Reading a binder interface one swap at a time

The target is an anti-sigma factor antagonist from Micromonospora, possibly one domain of a longer protein. Proteins of this family help switch on transcription by binding the anti-sigma factors that hold sigma factors back.

Target sequence: MREREERFHVETSVSDDAVCVRAVGVVDIATVAAFRAALWAAPARPELRVDLSGVRVLSAAGVRTLVAARLWVRAQGGELVLVDPPPVVERVLRATGLRRVMPVVAGAAPERLLAAV

The site lies mostly on helices, with S59 and G97 in loops. It mixes small, greasy residues (A60, V63, V67, V88, V92, A95, L98) with four arginines (R64, R91, R94, R100), so it offers both oily surface and positive charge.

The binder is a 78-residue minibinder made of five helices.

Starting design: SKSFKELLFESADEDGDYEDLKKAAQKIYDRTTDPKLRKYAKEYIKALEKGEGDVYLVIIKLADYLGVDFGDLFEYFN

Computed backbone of the complex, before any changes:
């Protein structure tokens, strides 16, 4: 029974050159603690890639978290990169000025779900 | 690696002038009688012209003051 299904989850993968944290769902005051925890738990790599392709809402809490994470990563010599923001998130990034200071890239080929069941 | 840096500069350069956002904020500045809203609109224009990362601090304050979510804020400037 899934009546308490999360409005938000993260998927993290680690390579030698990057850590990818993929956020899925709503990033708001109720979910931002999980988003923050995932970003800060990421091991240090030259890049921290934050994949926003599954984000439906990015609130002020989420923006503050991305800014803080960028400062944290840069203090460790890395770079925070945003991947595949959907249009609703792109508008937030533009209006907040983050589009000018956070690199935004297109994702690679979409990853297939290996096991839906 | 070189393609990553090129993508970064291409994206920033193409969308970097923010003239539509500045024009919208200028309309708010010109039309409002609320001194706090006028102050925030002026700060937002100034931050957009600098192109620094502190734009988000002003826009967060503006959204909070207006009682709108970020997703709706862009429409508010229209």
């Amino acid at each position: 029974m899934r009546e308490r299904e999360e409005r938000f989850h993260v998927e993290t993968s680690v390579s030698d050159d990057a850590v990818c944290v993929r956020a899925v769902g709503v990033v708001d005051i109720a979910t931002v603690a999980a988003f923050r925890a995932a970003l800060w738990a990421a091991p240090a790599r030259p890049e921290l890639r934050v994949d926003l392709s599954g984000v439906r809402v990015l609130s002020a809490a989420g923006v503050r978290t991305l800014v803080a994470a960028r400062l944290w990563v840069r203090a460790q010599g890395g770079e925070l990169v945003l991947v595949d923001p959907p249009p609703v998130v792109e508008r937030v990034l533009r209006a907040t000025g983050l589009r000018r200071v956070m690199p935004v890239v297109a994702g690679a080929a979409p990853e297939r779900l290996l096991a839906a069941v | 690696s070189k393609s990553f840096k090129e993508l970064l500069f291409e994206s920033a350069d193409e969308d970097g002038d923010y003239e539509d956002l500045k024009k919208a904020a200028q309309k708010i500045y010109d039309r409002t009688t609320d001194p706090k809203l006028r102050k925030y609109a002026k700060e937002y224009i100034k931050a957009l012209e600098k192109g620094e990362g502190d734009v988000y601090l002003v826009i967060i304050k503006l959204a909070d003051y207006l009682g709108v979510d970020f997703g709706d804020l862009f429409e508010y400037f229209n």

In the starting model, helix 4 of the binder lies along the target's T96 and G97, with Y56 and I60 reaching V63, V67 and R64. F70 and F74 on helix 5 cover A60, V92 and R91, while Y18, D20 and L21 on helix 2 meet R94. All structures and binding effects here are computed by a structure prediction model that judges the interface; none is measured. Each mutant is compared with the baseline, the best design so far.

True or false: the I60V mutant would outperform the baseline in binding the target. I60 sits on helix 4 and packs against the target's R64.

Result: False; it is predicted to underperform, and the baseline stays. The model settles on no trustworthy arrangement, so there are no new contacts to read. Valine is slightly smaller than isoleucine and may fill the space less well.

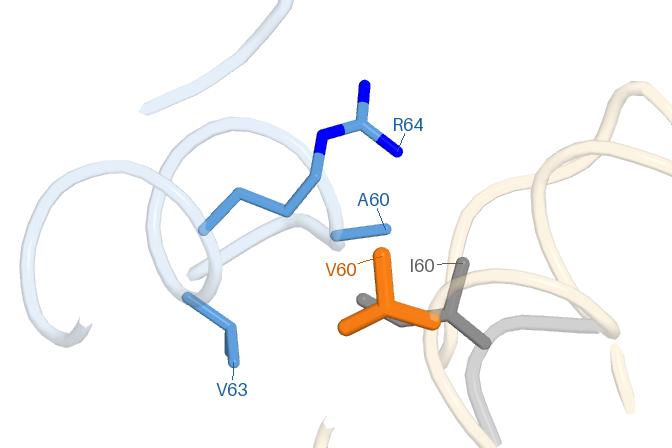
Close-up of I60V, with the old side chain gray, the new one orange and the target's A60, V63 and R64 blue. Here and below, any dashes link polar atoms that lie close in one sampled model; the discussion ignores those that don't recur across predictions.

Suppose F4N were introduced into the binder. What would happen to its binding? F4, on helix 1, only grazes the target's P103.

Result: Probably little change, by the model's estimate; the baseline stays. N4 has no lasting contact, the pose shifts, and Y18 loses its packing on R94. F4 had little contact to lose, which may be why the swap costs so little.

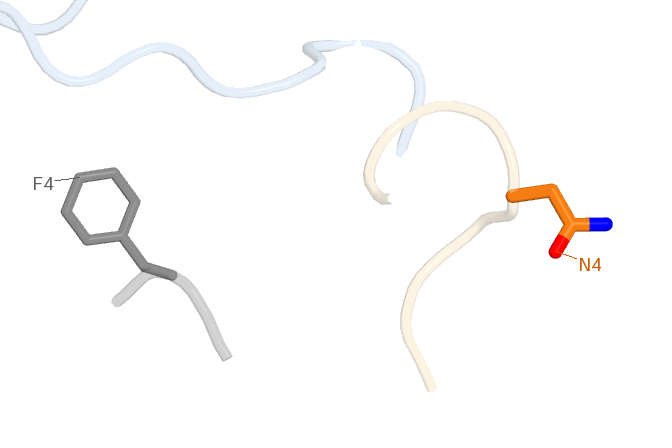
Close-up of F4N, with the old binder laid onto the new pose and no target residue close enough to be drawn.

Is binding better after D17E+Y18Q, or not? D17 is in a loop without a steady target contact. Its neighbor Y18, on helix 2, packs on the target's R94 and R100.

Result: Not better; worse, the model predicts, so the baseline is kept. The interface can't be modelled with confidence. Glutamine lacks tyrosine's aromatic ring, a plausible loss beside two arginines, but this pair can't show which swap does the harm.

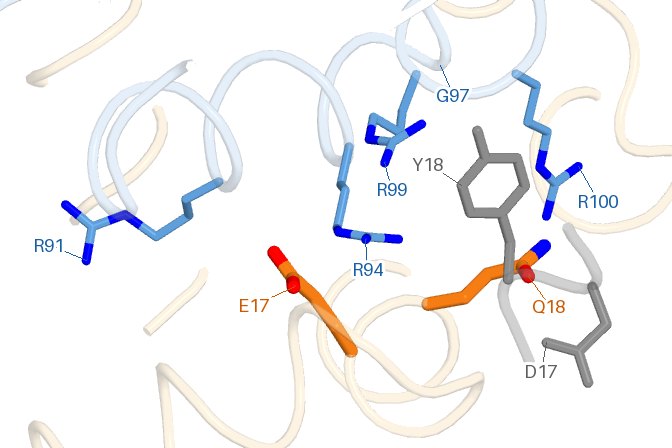
Close-up of Y18Q and D17E, with the target's R91, R94, G97, R99 and R100.

True or false: the V55K mutant would outperform the baseline. V55, on helix 4, packs on the target's T96 and G97.

Result: False; it is expected to underperform, and the baseline stands. No reliable pose emerges. Lysine swaps a compact, greasy side chain for a long, positively charged one, which is likely unwelcome on a surface that already carries several arginines.

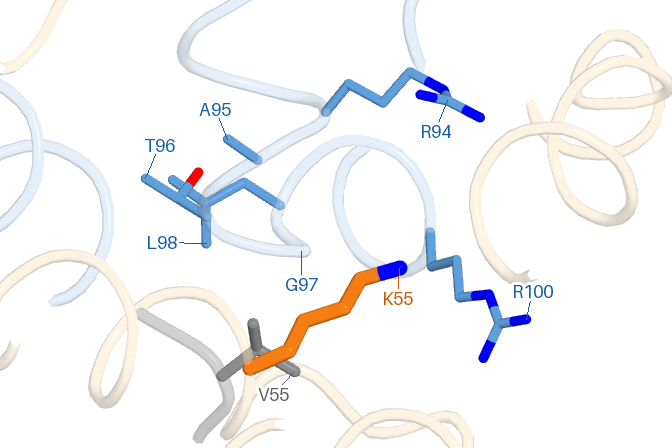
Close-up of V55K, laid onto the earlier design's pose, with the target's R94, A95, T96, G97, L98 and R100.

Suppose I59L were introduced. What would happen to binding? I59 is also on helix 4, packed on the target's T96.

Result: It would probably weaken, according to the model; the baseline is unchanged. The new pose is too uncertain to interpret. Leucine has the same size and greasiness but a different shape, so shape may matter here, though no contact confirms it.

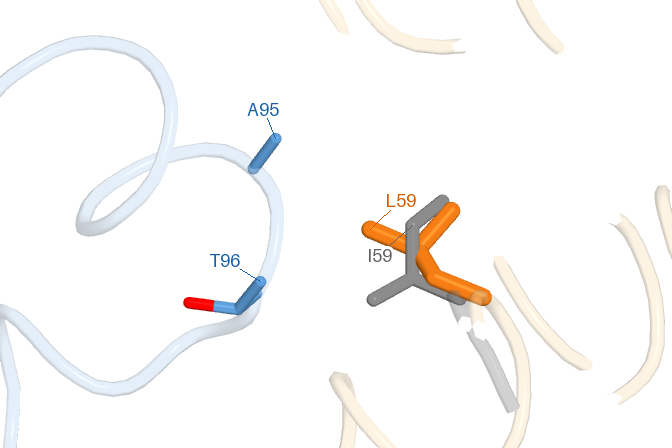
Close-up of I59L, with the target's A95 and T96.

Is binding better after F70L, or not? F70, on helix 5, packs on five target residues: S59, A60, V63, V92 and T96.

Result: Better, yes, in the model's prediction, and F70L becomes the new baseline. L70 touches fewer residues, keeping A60, V63 and V92 but leaving S59 and T96. Those it keeps are all small and nonpolar, and a flexible aliphatic side chain may suit them better than a flat ring. A longer contact list isn't always a better interface.

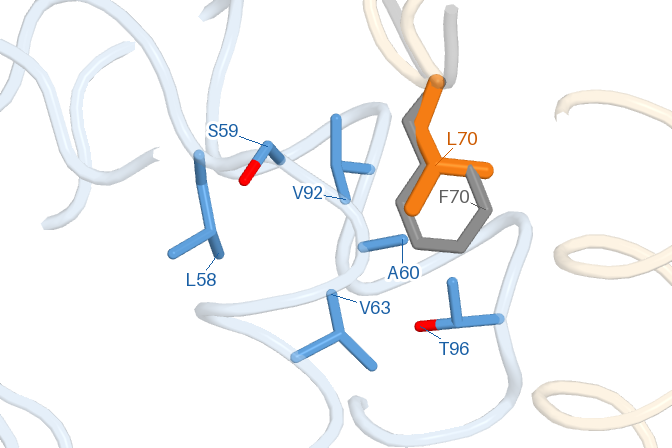
Close-up of F70L, with the target's L58, S59, A60, V63, V92 and T96.

True or false: the K42L mutant would outperform the new baseline. K42 is on helix 3 and has no steady contact with the target.

Result: False; the two are predicted to tie, and the baseline stays. L42 makes no steady contact either. The pose shifts: F9 gains packing on V104, F4 leaves P103 and V105, and L70 leaves V63. With position 42 off the interface, a small effect is unsurprising.

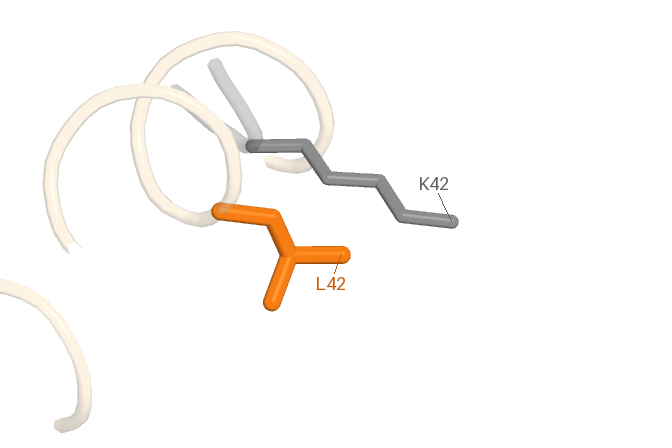
Close-up of K42L, with no target residue close enough to be drawn.

Suppose Y44F+E75K were introduced. What would happen to binding? Y44, on helix 3, uses its side chain to hydrogen-bond the target's backbone at A95. E75, on helix 5, comes just within reach of R91.

Result: It would probably weaken greatly, the model suggests; the baseline stays. No dependable pose remains. Phenylalanine lacks the hydroxyl that tyrosine uses, and lysine puts positive charge near an arginine. Either could hurt, and the pair doesn't separate them.

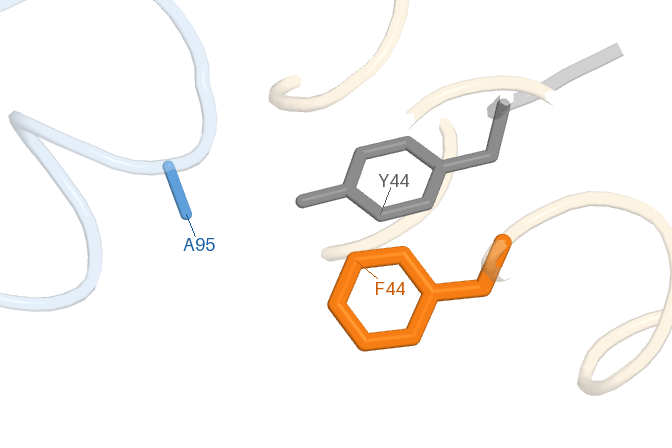
Close-up of Y44F, with the target's A95.

Is binding better after D13E, or not? D13 is in a loop and forms a salt bridge with the target's R94.

Result: Not better; unchanged, as far as the model can tell, and the baseline is kept. E13 loses the salt bridge despite keeping the negative charge, and F4 leaves P103. The contacts alone would suggest a cost, so they don't explain the tie.

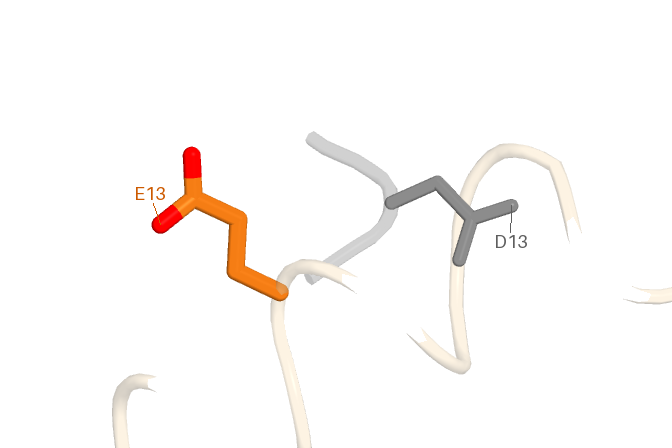
Close-up of D13E, with the old binder laid onto the new pose and no target residue close enough to be drawn.

True or false: the I60L+L70R mutant would outperform the baseline. In the current baseline, I60 packs on the target's A60 and R64, and L70 on A60, V63 and V92.

Result: False; it is predicted to underperform badly, and the baseline stays. The model finds no convincing pose. R70 would bring a charge to a greasy patch, a likely problem, but I60L changes at the same time and its share is unknown.

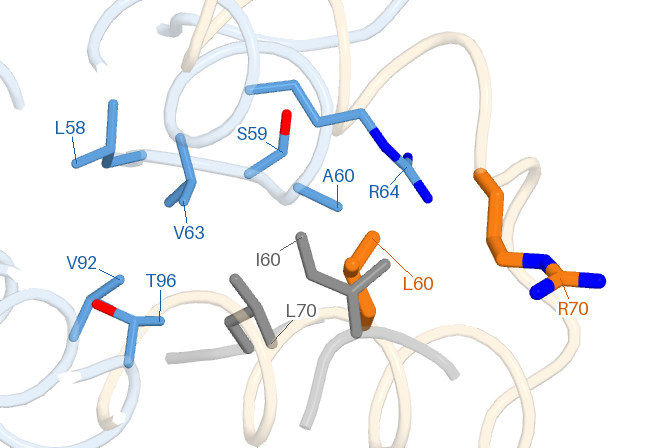
Close-up of L70R and I60L, laid onto the earlier design's pose, with the target's L58, S59, A60, V63, R64, V92 and T96.

Suppose F4M+V55K were introduced. What would happen to binding? F4 now packs on the target's P103 and V105, while V55 still covers T96 and G97.

Result: It would likely weaken greatly, by prediction; the baseline stands. Again the pose can't be trusted. V55K was also predicted to hurt alone, in the starting design, so lysine's charge probably contributes here. What F4M adds is unclear.

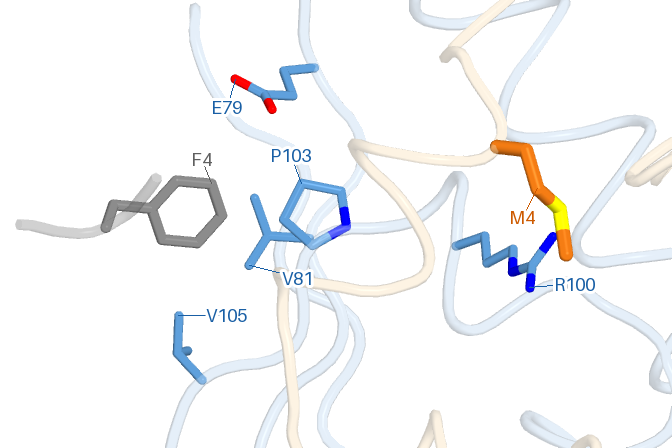
Close-up of F4M, laid onto the earlier design's pose, with the target's E79, V81, R100, P103 and V105.

Is binding better after L8W, or not? L8, on helix 1, packs on the target's P103.

Result: Not better; about the same, the model predicts, so the baseline stays. W8 does find partners, packing on G97 and R100, but P103 is given up and F4 loses V105. The large aromatic ring seems to trade contacts rather than add to them.

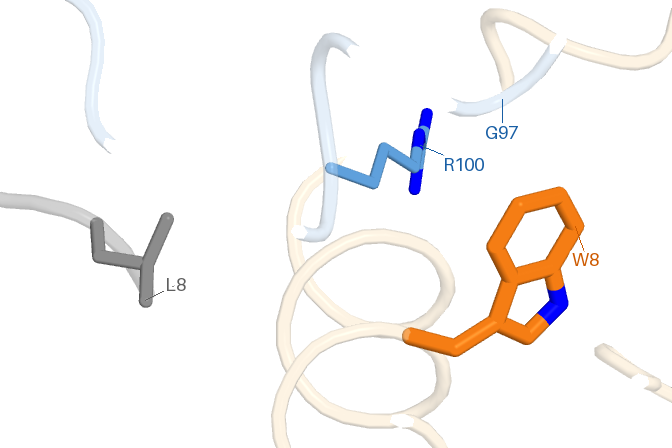
Close-up of L8W, with the old binder laid onto the new pose and the target's G97 and R100.

True or false: the I60E mutant would outperform the baseline. I60 packs on the target's A60 and R64, and glutamate would bring a negative charge near that arginine.

Result: False; it is expected to underperform by a wide margin, and the baseline is kept. No confident arrangement is found. Any attraction to R64 evidently doesn't make up for the loss of a greasy side chain, perhaps because charge sits poorly beside A60.

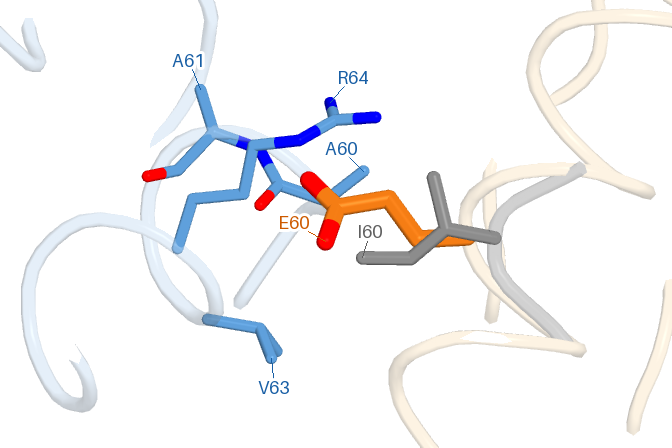
Close-up of I60E, laid onto the earlier design's pose, with the target's A60, A61, V63 and R64.

Suppose G71F were introduced. What would happen to binding? G71, on helix 5, has only a slight brush with the target's V92.

Result: It would probably weaken, the model indicates; the baseline stays. F71 packs on V88, yet the pose shifts and F4 loses both P103 and V105. Such a large side chain in place of none may push the binder out of its preferred position.

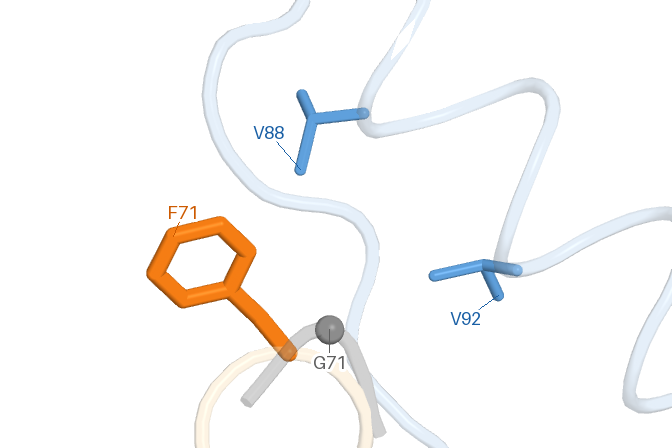
Close-up of G71F, with the target's V88 and V92.

Is binding better after D17E, or not? This is one half of an earlier pair, now tried alone. In the current baseline, D17 packs on the target's R94.

Result: Not better; predicted to be unchanged, and the baseline stays. E17 keeps the packing and adds a salt bridge with R94, but the pose shifts and F4 leaves P103 and V105. The gain and the losses may cancel. The tie also hints that Y18Q did most of the harm in the pair, though that was tested in a different baseline.

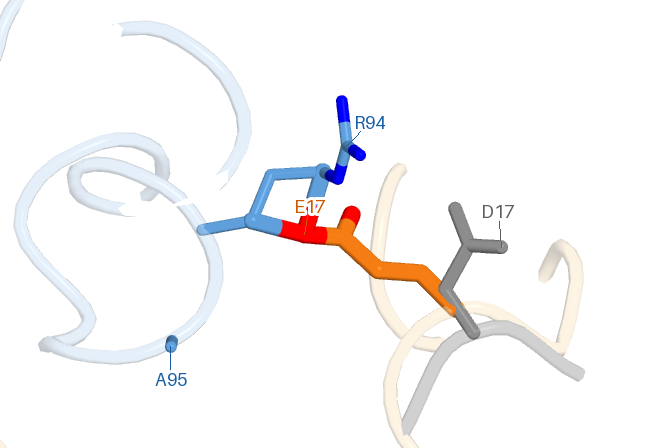
Close-up of D17E, with the target's R94 and A95.

True or false: the Y44F+G71A mutant would outperform the baseline. Y44 hydrogen-bonds the target's backbone at A95, and G71 lies at the edge of V92.

Result: False; it is predicted to underperform severely, so the baseline is kept. The pose is again unreliable. This is the second pair containing Y44F to fall far behind, which fits a real need for tyrosine's hydroxyl, but neither pair isolates it.

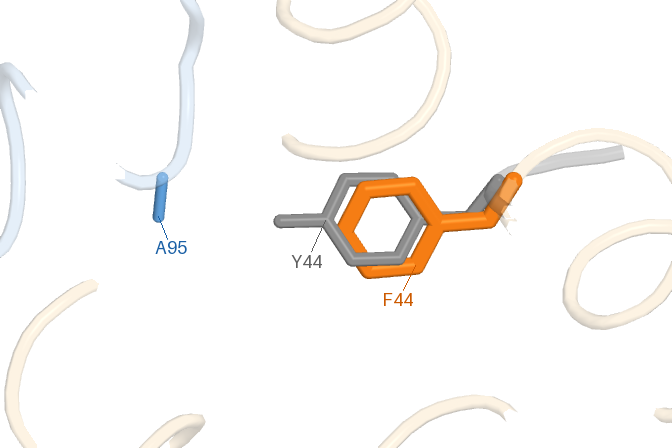
Close-up of Y44F, laid onto the earlier design's pose, with the target's A95.

Suppose R38K+F74V were introduced. What would happen to binding? R38, on helix 3, has no steady target contact. F74, on helix 5, packs on the target's A95.

Result: It would likely improve by a large margin, in the model's view, and the pair becomes the new baseline. V74 packs on R91, V92 and A95, while K38 still touches nothing steadily. The pose shifts and F4 loses P103 and V105. A compact aliphatic side chain may sit closer to this surface than a bulky ring, though the pair leaves the role of R38K open.

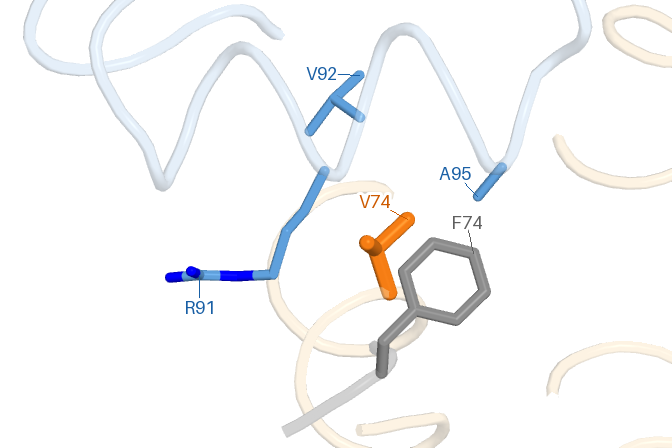
Close-up of F74V, with the target's R91, V92 and A95.

Is binding better after V55I, or not? V55 still packs on the target's T96 and G97, and isoleucine is slightly larger and just as greasy.

Result: Better, yes, by prediction, and V55I joins the baseline. I55 packs on the same two residues, so the contact list doesn't explain the gain. The added bulk may simply fill the space more fully.

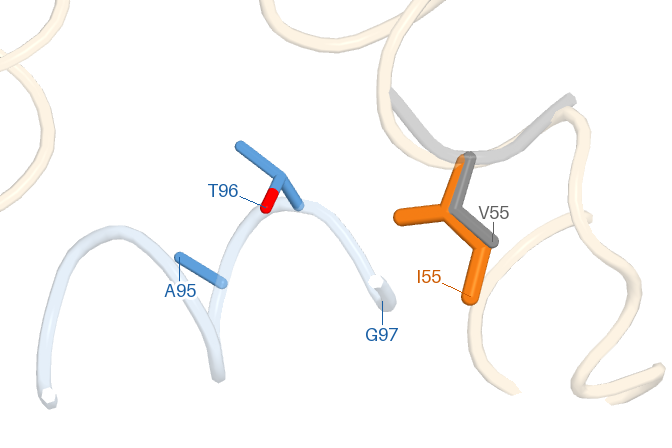
Close-up of V55I, with the target's A95, T96 and G97.

The last baseline is the best design overall. It carries F70L, R38K, F74V and V55I, and is predicted to bind far better than the starting design.

Final design: SKSFKELLFESADEDGDYEDLKKAAQKIYDRTTDPKLKKYAKEYIKALEKGEGDIYLVIIKLADYLGVDLGDLVEYFN

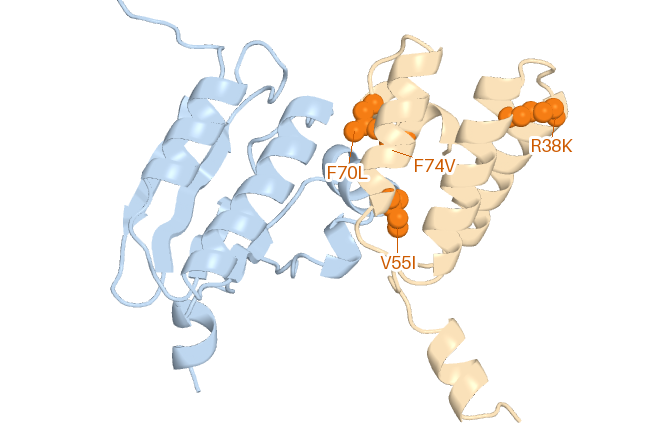
The whole final complex, with the target pale blue, the binder pale orange and the side chains that differ from the start shown as orange spheres.

What does this target want from a binder? Above all, the predictions favor a snug, greasy helix 4. Position 55 does best with isoleucine, tolerates valine and suffers with lysine. Positions 59 and 60 favor isoleucine: leucine is worse at 59, valine is worse at 60, and glutamate is much worse there. Y56, never varied here, spans V63, V67, T96 and L98 in the final model.

On helix 5, the predictions favor compact aliphatic side chains over phenylalanine: leucine at 70 and, with less certainty because R38K came along, valine at 74. Glycine at 71 is better left alone than filled with phenylalanine.

Around the greasy core, polar groups meet the arginines and the exposed backbone. In the final model, D20 forms a salt bridge with R94 and E75 one with R91, while the side chains of Y18 and Y44 hydrogen-bond the backbone of R94 and A95. Keeping both tyrosines looks wise, though each was replaced only alongside another swap.

The edge is more forgiving. Single swaps at 4, 8, 13, 17 and 42 are all predicted to change little, even when contacts there come or go. The things to avoid are charge in the greasy core, particularly lysine at 55 or glutamate at 60, and bulk where the fit is close.